# Reading an antibody interface on a bacterial pathogenicity locus protein

The target is a bacterial pathogenicity locus protein, possibly one domain of it: MTTESRSADRALRSLQSLPGIGPSLAADLARLGFREPEDLAGQDGLTLFRMLEAHTGLRQDPLVLDAFRCACHSASSLEHDKELIKPWVWARTRPSRMELALM

The starting binder is an antibody Fv: VH: QVQLVESGGGSVQPGRSLRLSCEASGFTFSKSRMHWVRQPPGKGLEWVSSISYSGDIIAYADSVKGRFTISRDNARNSLYLQMNSLRLEDTAFYYCAKDDYYGGEYIGAMGYWGQGTLVTVSS VL: QSVLTQPPSASGTPGQRVTISCSGSSSNIGGAFVYWYQQLPGTAPKLLIYRDNQRPSGVPDRFSGSRSGTSASLAISGLRSEDEADYYCAALDLSGDFSDVFGTGTKVTVL

Modelled complex:
């Protein structure tokens, strides 16, 4: 492990340790001010999804909501149900597009 | 209540070193990202450095890279800034600041600041 | 290193609306949230606005923020003498090694 890695590279790698967070979503999280998994502790995945939509001005793929919910859950606890670290499991309880519009 | 108290400022000649300390209380220091921000007298704010809660992710302003080192001691609730090879333009009030939370959620802002310690670099 | 550009001063009479612009680039304001800090004379900065337009508890609703493109704006409506202070915008700059950047500062004077 090198201590001379760029801080940005370390932050993006650290965020990608969260389940469901690949390079693209890690970059999005960094833009929203999140630089490490601990910054997501106590956050709500729908809140992050809304922040990203508001920030970009564009509707986001519902799969992003699943990933954010999974990531926030993972960041909030050291012990996790093995099913709840799978982003696609969160689709089972995902609000419909109509429900998201009313929220 | 959150408190941040800086110390270690003083007057030094160019090329010399100083070490600043920030003593923290009223929050879980080991779980907070910390920052140094400076302000030359009568001028604006300039971010200097940030350090993650574990100390693994560190960033510096270009103007201080290679000369300043941020560190933390989570057992002592202390943040440090080692300032080497000081220059005239390093003269400033130095604030320590922490990222803030509202309603238990991280918001990414520097919500709590100390009162600053003055570093004067002059011949 | 990047800096966000603000007008050096702004003024108004009590009750008026004052706006403060903050100009950046695609690597900071265009890509990240904007924050605003108030610094009363002789004191440390205080958070005023976070995430472009959100107010922390205790900040009156006469303070409002907005962001568009690579620029941001702070508005103070119903100007009061206690609003006389320096105001700084801030954002994360994503070029290079992720740095926090502050604006040049705006001194608000209440006439």

The site includes helical stretches around Ser7 to Ser14, Ala30 to Leu32, Glu38, Asp39, Met51 and His55, plus loop residues including Gly33 to Glu36. Antibody residues are marked heavy-chain or light-chain and numbered sequentially along each chain; unmarked residues are the target's. All structures and shifts in binding are computed, and none has been checked by experiment.

## Variant 1

Problem. Heavy-chain Tyr106, in CDR-H3, rests on Phe34 and Asp39; light-chain Phe33, in CDR-L1, lies against Leu32, Met51 and His55. What follows from changing heavy-chain Tyr106 to Val and light-chain Phe33 to Arg?

Solution. The variant is a far poorer predicted binder than the start, with no reliable placement on the target. Valine probably lacks reach, and arginine may suit the largely nonpolar patch badly.

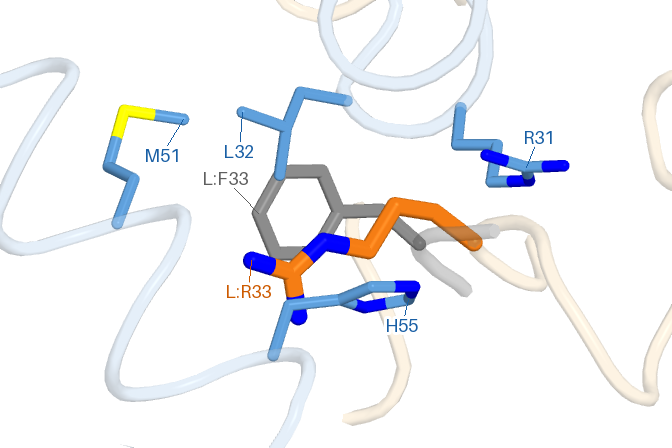
Light-chain Phe33 to Arg beside Arg31, Leu32, Met51 and His55, with the old side chain gray, the new orange and the target blue. Throughout, dashed lines are the polar contacts of just the one model drawn; the text goes by what most predictions agree on, which may be fewer bonds.

## Variant 2

Problem. Heavy-chain Arg33, in CDR-H1, forms salt bridges with Glu36 and Asp39 while lying against the like-charged Arg35. Light-chain Ala32 grazes Arg31 and His55. How do heavy-chain Arg33 to Tyr and light-chain Ala32 to Gln fare?

Solution. They give a much poorer predicted binder whose position is uncertain. Losing the salt bridges plausibly outweighs any relief from repulsion.

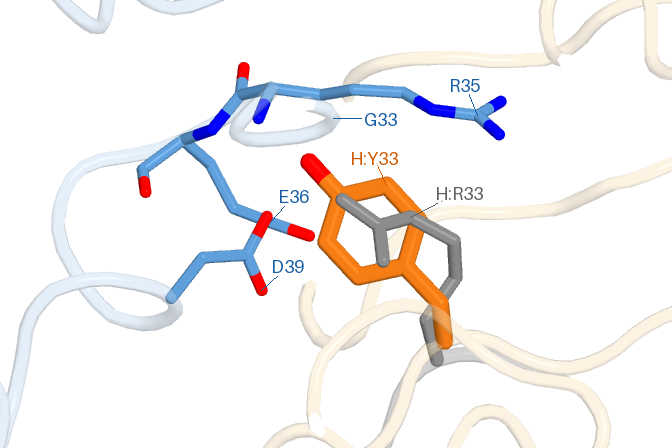
Heavy-chain Arg33 to Tyr, overlaid on the earlier pose, near Arg35, Glu36 and Asp39.

## Variant 3

Problem. Heavy-chain Tyr53, in CDR-H2, touches Glu36 and hydrogen-bonds to Glu38; light-chain Arg51, in CDR-L2, contacts Met51. What about heavy-chain Tyr53 to Arg with light-chain Arg51 to Asp?

Solution. This is a far poorer predicted binder, without a dependable pose. Arginine should complement the glutamates, so suspicion falls on the short, acidic aspartate, though neither change is isolated.

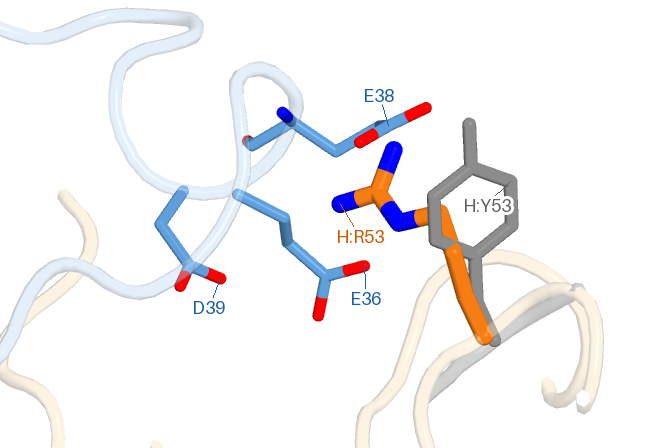
Heavy-chain Tyr53 to Arg, overlaid on the earlier pose, near Glu36, Glu38 and Asp39.

## Variant 4

Problem. In CDR-L3, light-chain Phe98 covers Ala8, Ala11, Leu12 and Ala30, and light-chain Asp100 pairs with Arg35. What if light-chain Phe98 to Leu and Asp100 to Glu accompany light-chain Phe33 to Glu, facing Leu32 and Met51?

Solution. The result is a poorer predicted binder with no trustworthy pose. Two changes preserve their chemistry, leaving the charge placed against Leu32 and Met51 as the likeliest cost.

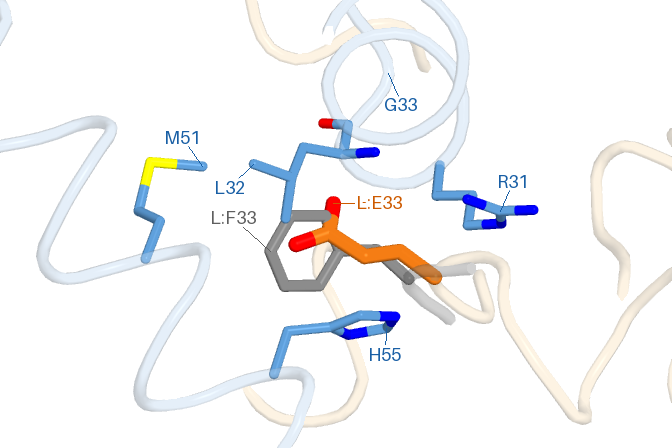
Light-chain Phe33 to Glu beside Leu32, Met51 and His55.

## Variant 5

Problem. Light-chain Gly31 hydrogen-bonds through its backbone to His55. What happens when light-chain Gly31 to Asp joins heavy-chain Arg33 to Leu, at the salt bridges to Glu36 and Asp39?

Solution. Again the variant is a much poorer predicted binder, and its placement is unresolved. Like tyrosine, leucine offers the acids no countercharge; the aspartate may also disturb CDR-L1.

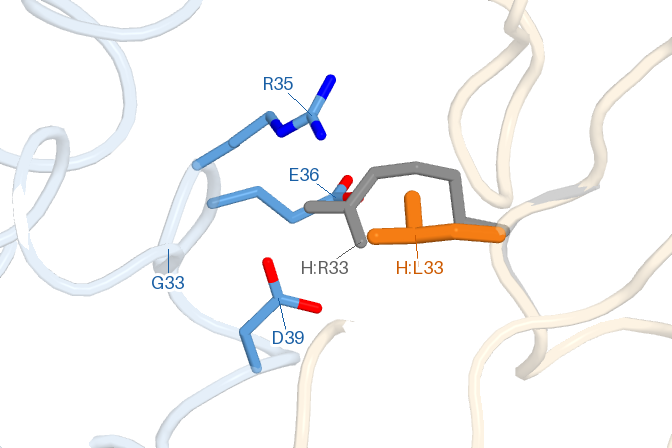
Heavy-chain Arg33 to Leu, overlaid on the earlier pose, near Arg35, Glu36 and Asp39.

## Variant 6

Problem. Light-chain Gly30 brushes His55, light-chain Phe33 meets Leu32, Met51 and His55, and light-chain Phe98 covers the patch around Ala11. How do light-chain Gly30 to Val, Phe33 to Tyr and Phe98 to Asn perform?

Solution. Together they make a far poorer predicted binder that cannot be placed reliably. Two nonpolar contacts become more polar and a flexible glycine disappears; any of these could be responsible.

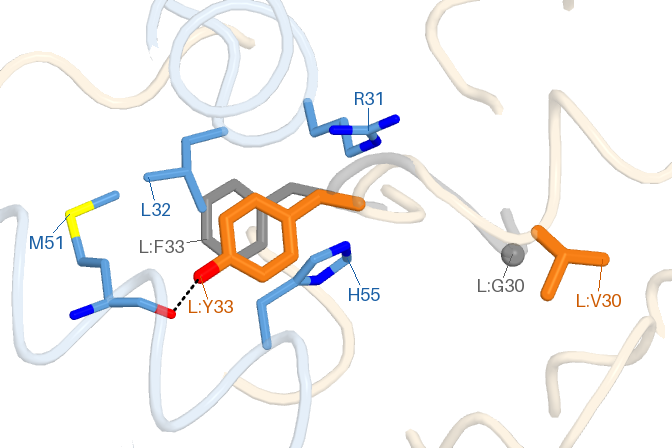
Light-chain Phe33 to Tyr and Gly30 to Val near Leu32, Met51 and His55.

## Variant 7

Problem. Heavy-chain Tyr53 lies against Glu36 and Glu38, and light-chain Ala32 skims Arg31 and His55. What comes of heavy-chain Tyr53 to Arg with light-chain Ala32 to Gly?

Solution. This is a better predicted binder and becomes the best design so far. The arginine forms salt bridges with Glu36 and Asp39, while the glycine still touches only lightly. Charge pairing is the likely benefit, which strengthens the suspicion against the aspartate in variant 3.

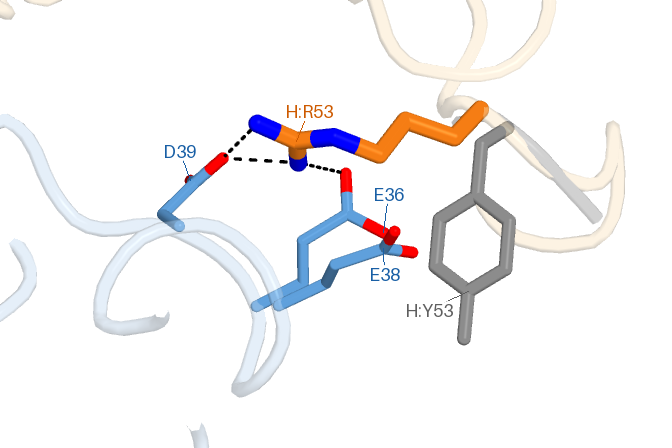
Heavy-chain Tyr53 to Arg beside Glu36, Glu38 and Asp39.

## Variant 8

Problem. Heavy-chain Lys31 grazes Glu38, heavy-chain Asp100 has no steady contact, and light-chain Phe98 now reaches Arg35 as well as its nonpolar patch. What do heavy-chain Lys31 to Asn, heavy-chain Asp100 to Gly and light-chain Phe98 to Leu do?

Solution. They yield a better predicted binder, and all are kept. The leucine settles on Ser7 and Ala8, with a backbone hydrogen bond to Ser7, while light-chain Asp97 stops packing on Ser7. The heavy-chain positions gain no contacts, so the source of the improvement is unclear.

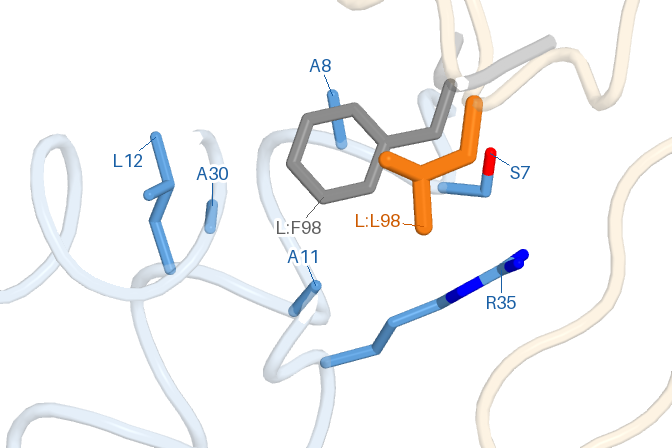
Light-chain Phe98 to Leu near Ser7, Ala8, Ala11, Leu12, Ala30 and Arg35.

## Variant 9

Problem. Heavy-chain Tyr106 rests on Phe34 and hydrogen-bonds to Asp39 and the Gly33 backbone. Light-chain Gly32 bonds through its backbone to His55. What about heavy-chain Tyr106 to Glu with light-chain Gly32 to Tyr?

Solution. Compared with variant 8, this is a far poorer predicted binder, lacking a credible pose. Glutamate gives up the ring and may repel Asp39, while tyrosine could crowd His55.

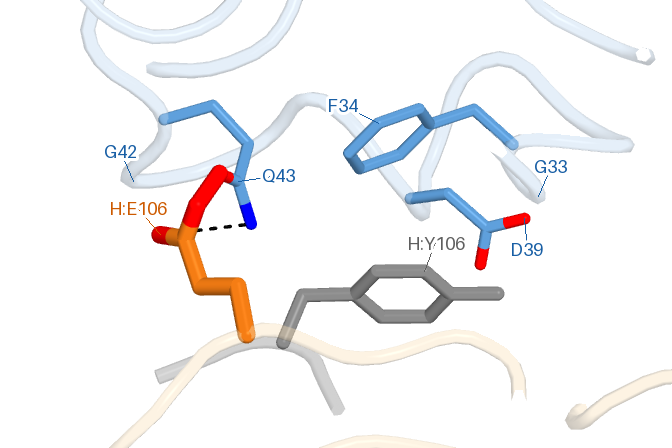
Heavy-chain Tyr106 to Glu beside Gly33, Phe34 and Asp39.

## Variant 10

Problem. Neither heavy-chain Tyr102 nor heavy-chain Glu105, both in CDR-H3, touches the target steadily. What follows from heavy-chain Tyr102 to Glu and Glu105 to Ile?

Solution. The variant is a better predicted binder and is now the best design so far. The isoleucine packs against Gly42 and Gln43, plausibly extending the interface; the new glutamate makes no steady contact. Heavy-chain Ser52 and Arg53 gain contacts with Glu36. The gain comes despite heavy-chain Asp99 trading its Arg35 salt bridge for proximity to the like-charged Asp39, and heavy-chain Tyr106 losing its Asp39 hydrogen bond.

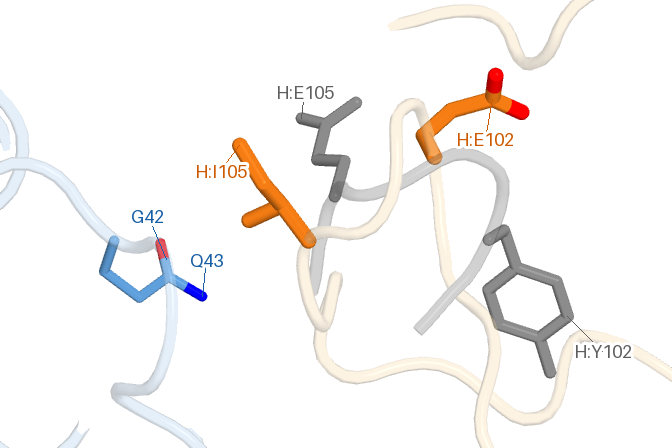
Heavy-chain Glu105 to Ile and Tyr102 to Glu, with Gly42 and Gln43.

## Variant 11

Problem. Heavy-chain Asn31 brushes Glu38, heavy-chain Ala59 brushes Ser7, and light-chain Asp100 pairs with Arg35. How do heavy-chain Asn31 to Phe, heavy-chain Ala59 to Met and light-chain Asp100 to Ser fare?

Solution. This is a poorer predicted binder than variant 10. Methionine packs on Ser7, but neither phenylalanine nor serine holds a contact, and other contacts shift. The lost Arg35 salt bridge is a likely cost.

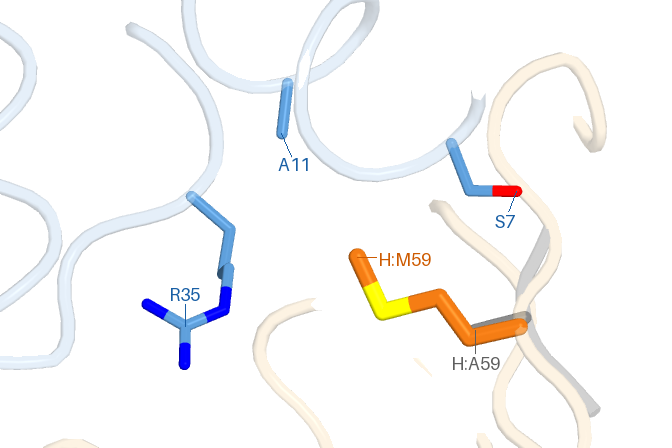
Heavy-chain Ala59 to Met near Ser7, Ala11 and Arg35.

## Variant 12

Problem. Heavy-chain Tyr106 contacts Phe34, Asp39 and Gln43 and hydrogen-bonds to the Gly33 backbone; light-chain Leu98 sits on Ser7 and Ala8. What if heavy-chain Tyr106 to Met joins light-chain Leu98 to Met?

Solution. A poorer predicted binder results, although the light-chain methionine additionally reaches Ala11 and Arg35. The heavy-chain methionine keeps the packing but loses the Gly33 bond, and heavy-chain Ser52 and Arg53 lose some contact with Glu36. These losses may outweigh the added reach.

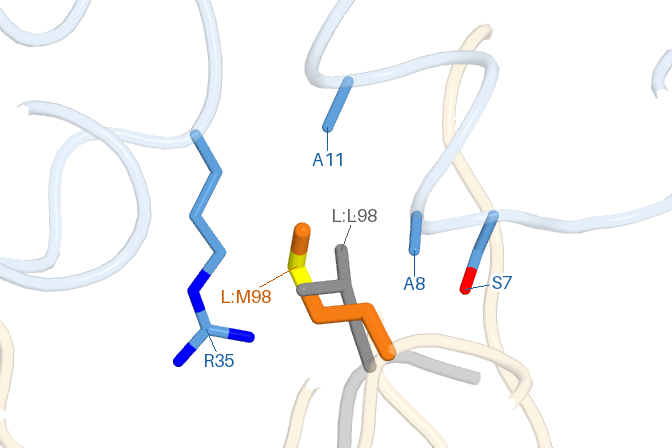
Light-chain Leu98 to Met near Ser7, Ala8, Ala11 and Arg35.

## Variant 13

Problem. Heavy-chain Gly111 has no steady contact, and light-chain Leu98 engages Ser7 and Ala8. What comes of heavy-chain Gly111 to Ala with light-chain Leu98 to Phe?

Solution. As a predicted binder it is about level with variant 10, which stays. Phenylalanine regains Ala11, Leu12 and Ala30 but gives up Ser7, light-chain Gly96 loses its backbone bond to Arg6, and the new alanine has no steady contact. The trade looks even, suggesting leucine alone does not explain variant 8.

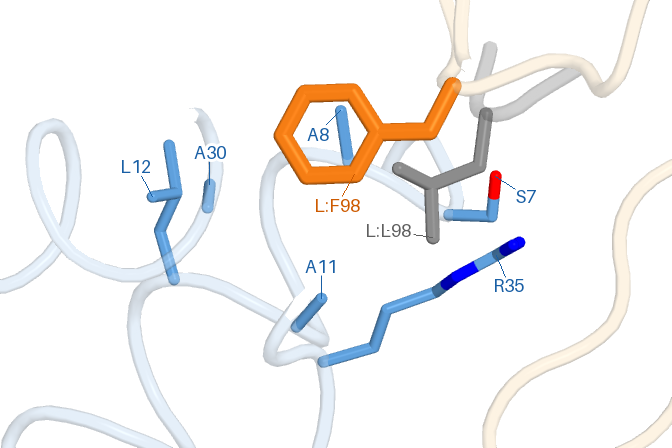
Light-chain Leu98 to Phe near Ser7, Ala8, Ala11, Leu12 and Ala30.

## Variant 14

Problem. Heavy-chain Tyr106 bonds to Gly33 and lies on Phe34 and Asp39; light-chain Arg51 only skims Phe34, Gln43 and Met51. What about heavy-chain Tyr106 to Phe with light-chain Arg51 to Glu?

Solution. The pair makes a much poorer predicted binder. Phenylalanine holds no steady contact and glutamate just grazes Met51, though light-chain bonds to His55 appear. The missing hydroxyl may matter, as may the charge reversal, which echoes variant 3.

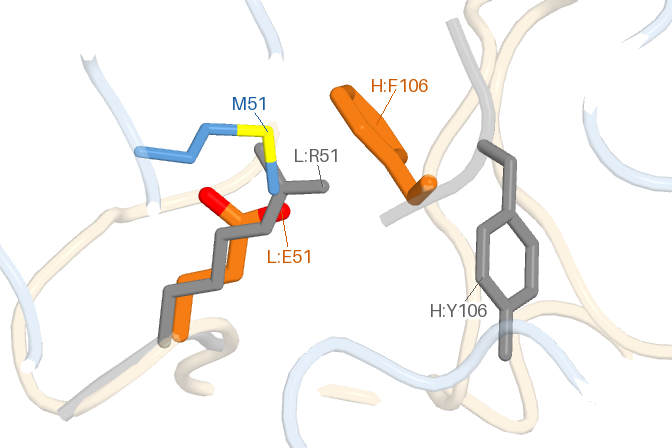
Heavy-chain Tyr106 to Phe and light-chain Arg51 to Glu, with Met51 and the old binder overlaid on the new pose.

## Variant 15

Problem. Heavy-chain Ile57, in CDR-H2, fits against Ser7, Arg10 and Ala11, while light-chain Leu98 meets Ser7 and Ala8. How do heavy-chain Ile57 to Phe and light-chain Leu98 to Val perform?

Solution. The variant is a poorer predicted binder and is not kept. Phenylalanine moves to Ser14, valine shifts to Leu12 and Arg35, and light-chain Gly96 lets go of Arg6. The altered shapes probably loosen the grip on the start of this helix.

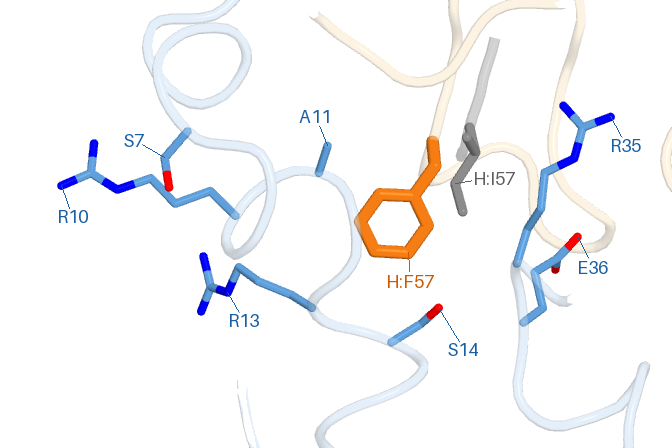
Heavy-chain Ile57 to Phe near Ser7, Arg10, Ala11 and Ser14.

## The resulting design

Variant 10 is the best overall, a far better predicted binder than the start, with a confidently modelled interface. It carries heavy-chain Lys31 to Asn, Tyr53 to Arg, Asp100 to Gly, Tyr102 to Glu and Glu105 to Ile, plus light-chain Ala32 to Gly and Phe98 to Leu.

Its sequences are: VH: QVQLVESGGGSVQPGRSLRLSCEASGFTFSNSRMHWVRQPPGKGLEWVSSISRSGDIIAYADSVKGRFTISRDNARNSLYLQMNSLRLEDTAFYYCAKDGYEGGIYIGAMGYWGQGTLVTVSS VL: QSVLTQPPSASGTPGQRVTISCSGSSSNIGGGFVYWYQQLPGTAPKLLIYRDNQRPSGVPDRFSGSRSGTSASLAISGLRSEDEADYYCAALDLSGDLSDVFGTGTKVTVL

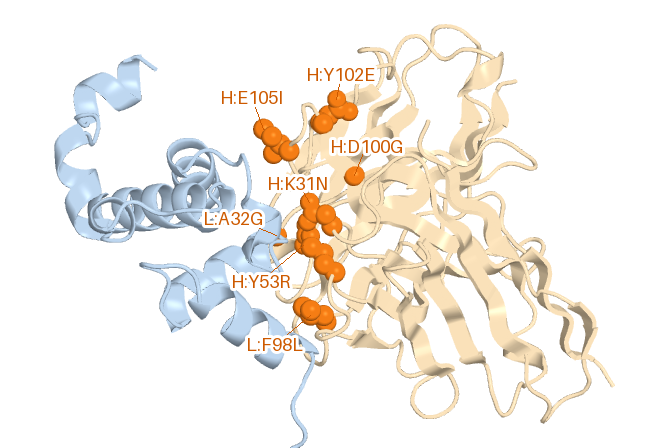
The final complex, target pale blue and binder pale orange, with side chains that differ from the start as orange spheres.

## What the target wants

Every variant combines changes, so single-position lessons are inferences. The predictions favor matched charges at the center: arginines at heavy-chain 33 and 53 for Glu36 and Asp39, and aspartate at light-chain 100 for Arg35.

Around these, they favor tyrosine at heavy-chain 106 for Gly33 and Phe34, phenylalanine at light-chain 33 for Leu32 and Met51, and isoleucine at heavy-chain 57 and 105 for the Ser7 helix and the Gly42 loop. Light-chain 98 appears to accept leucine or phenylalanine.

The predictions argue against neutralizing heavy-chain Arg33, replacing heavy-chain Tyr106, putting charge at light-chain 33 or an acid at light-chain 51, and enlarging light-chain 30 to 32 beside His55.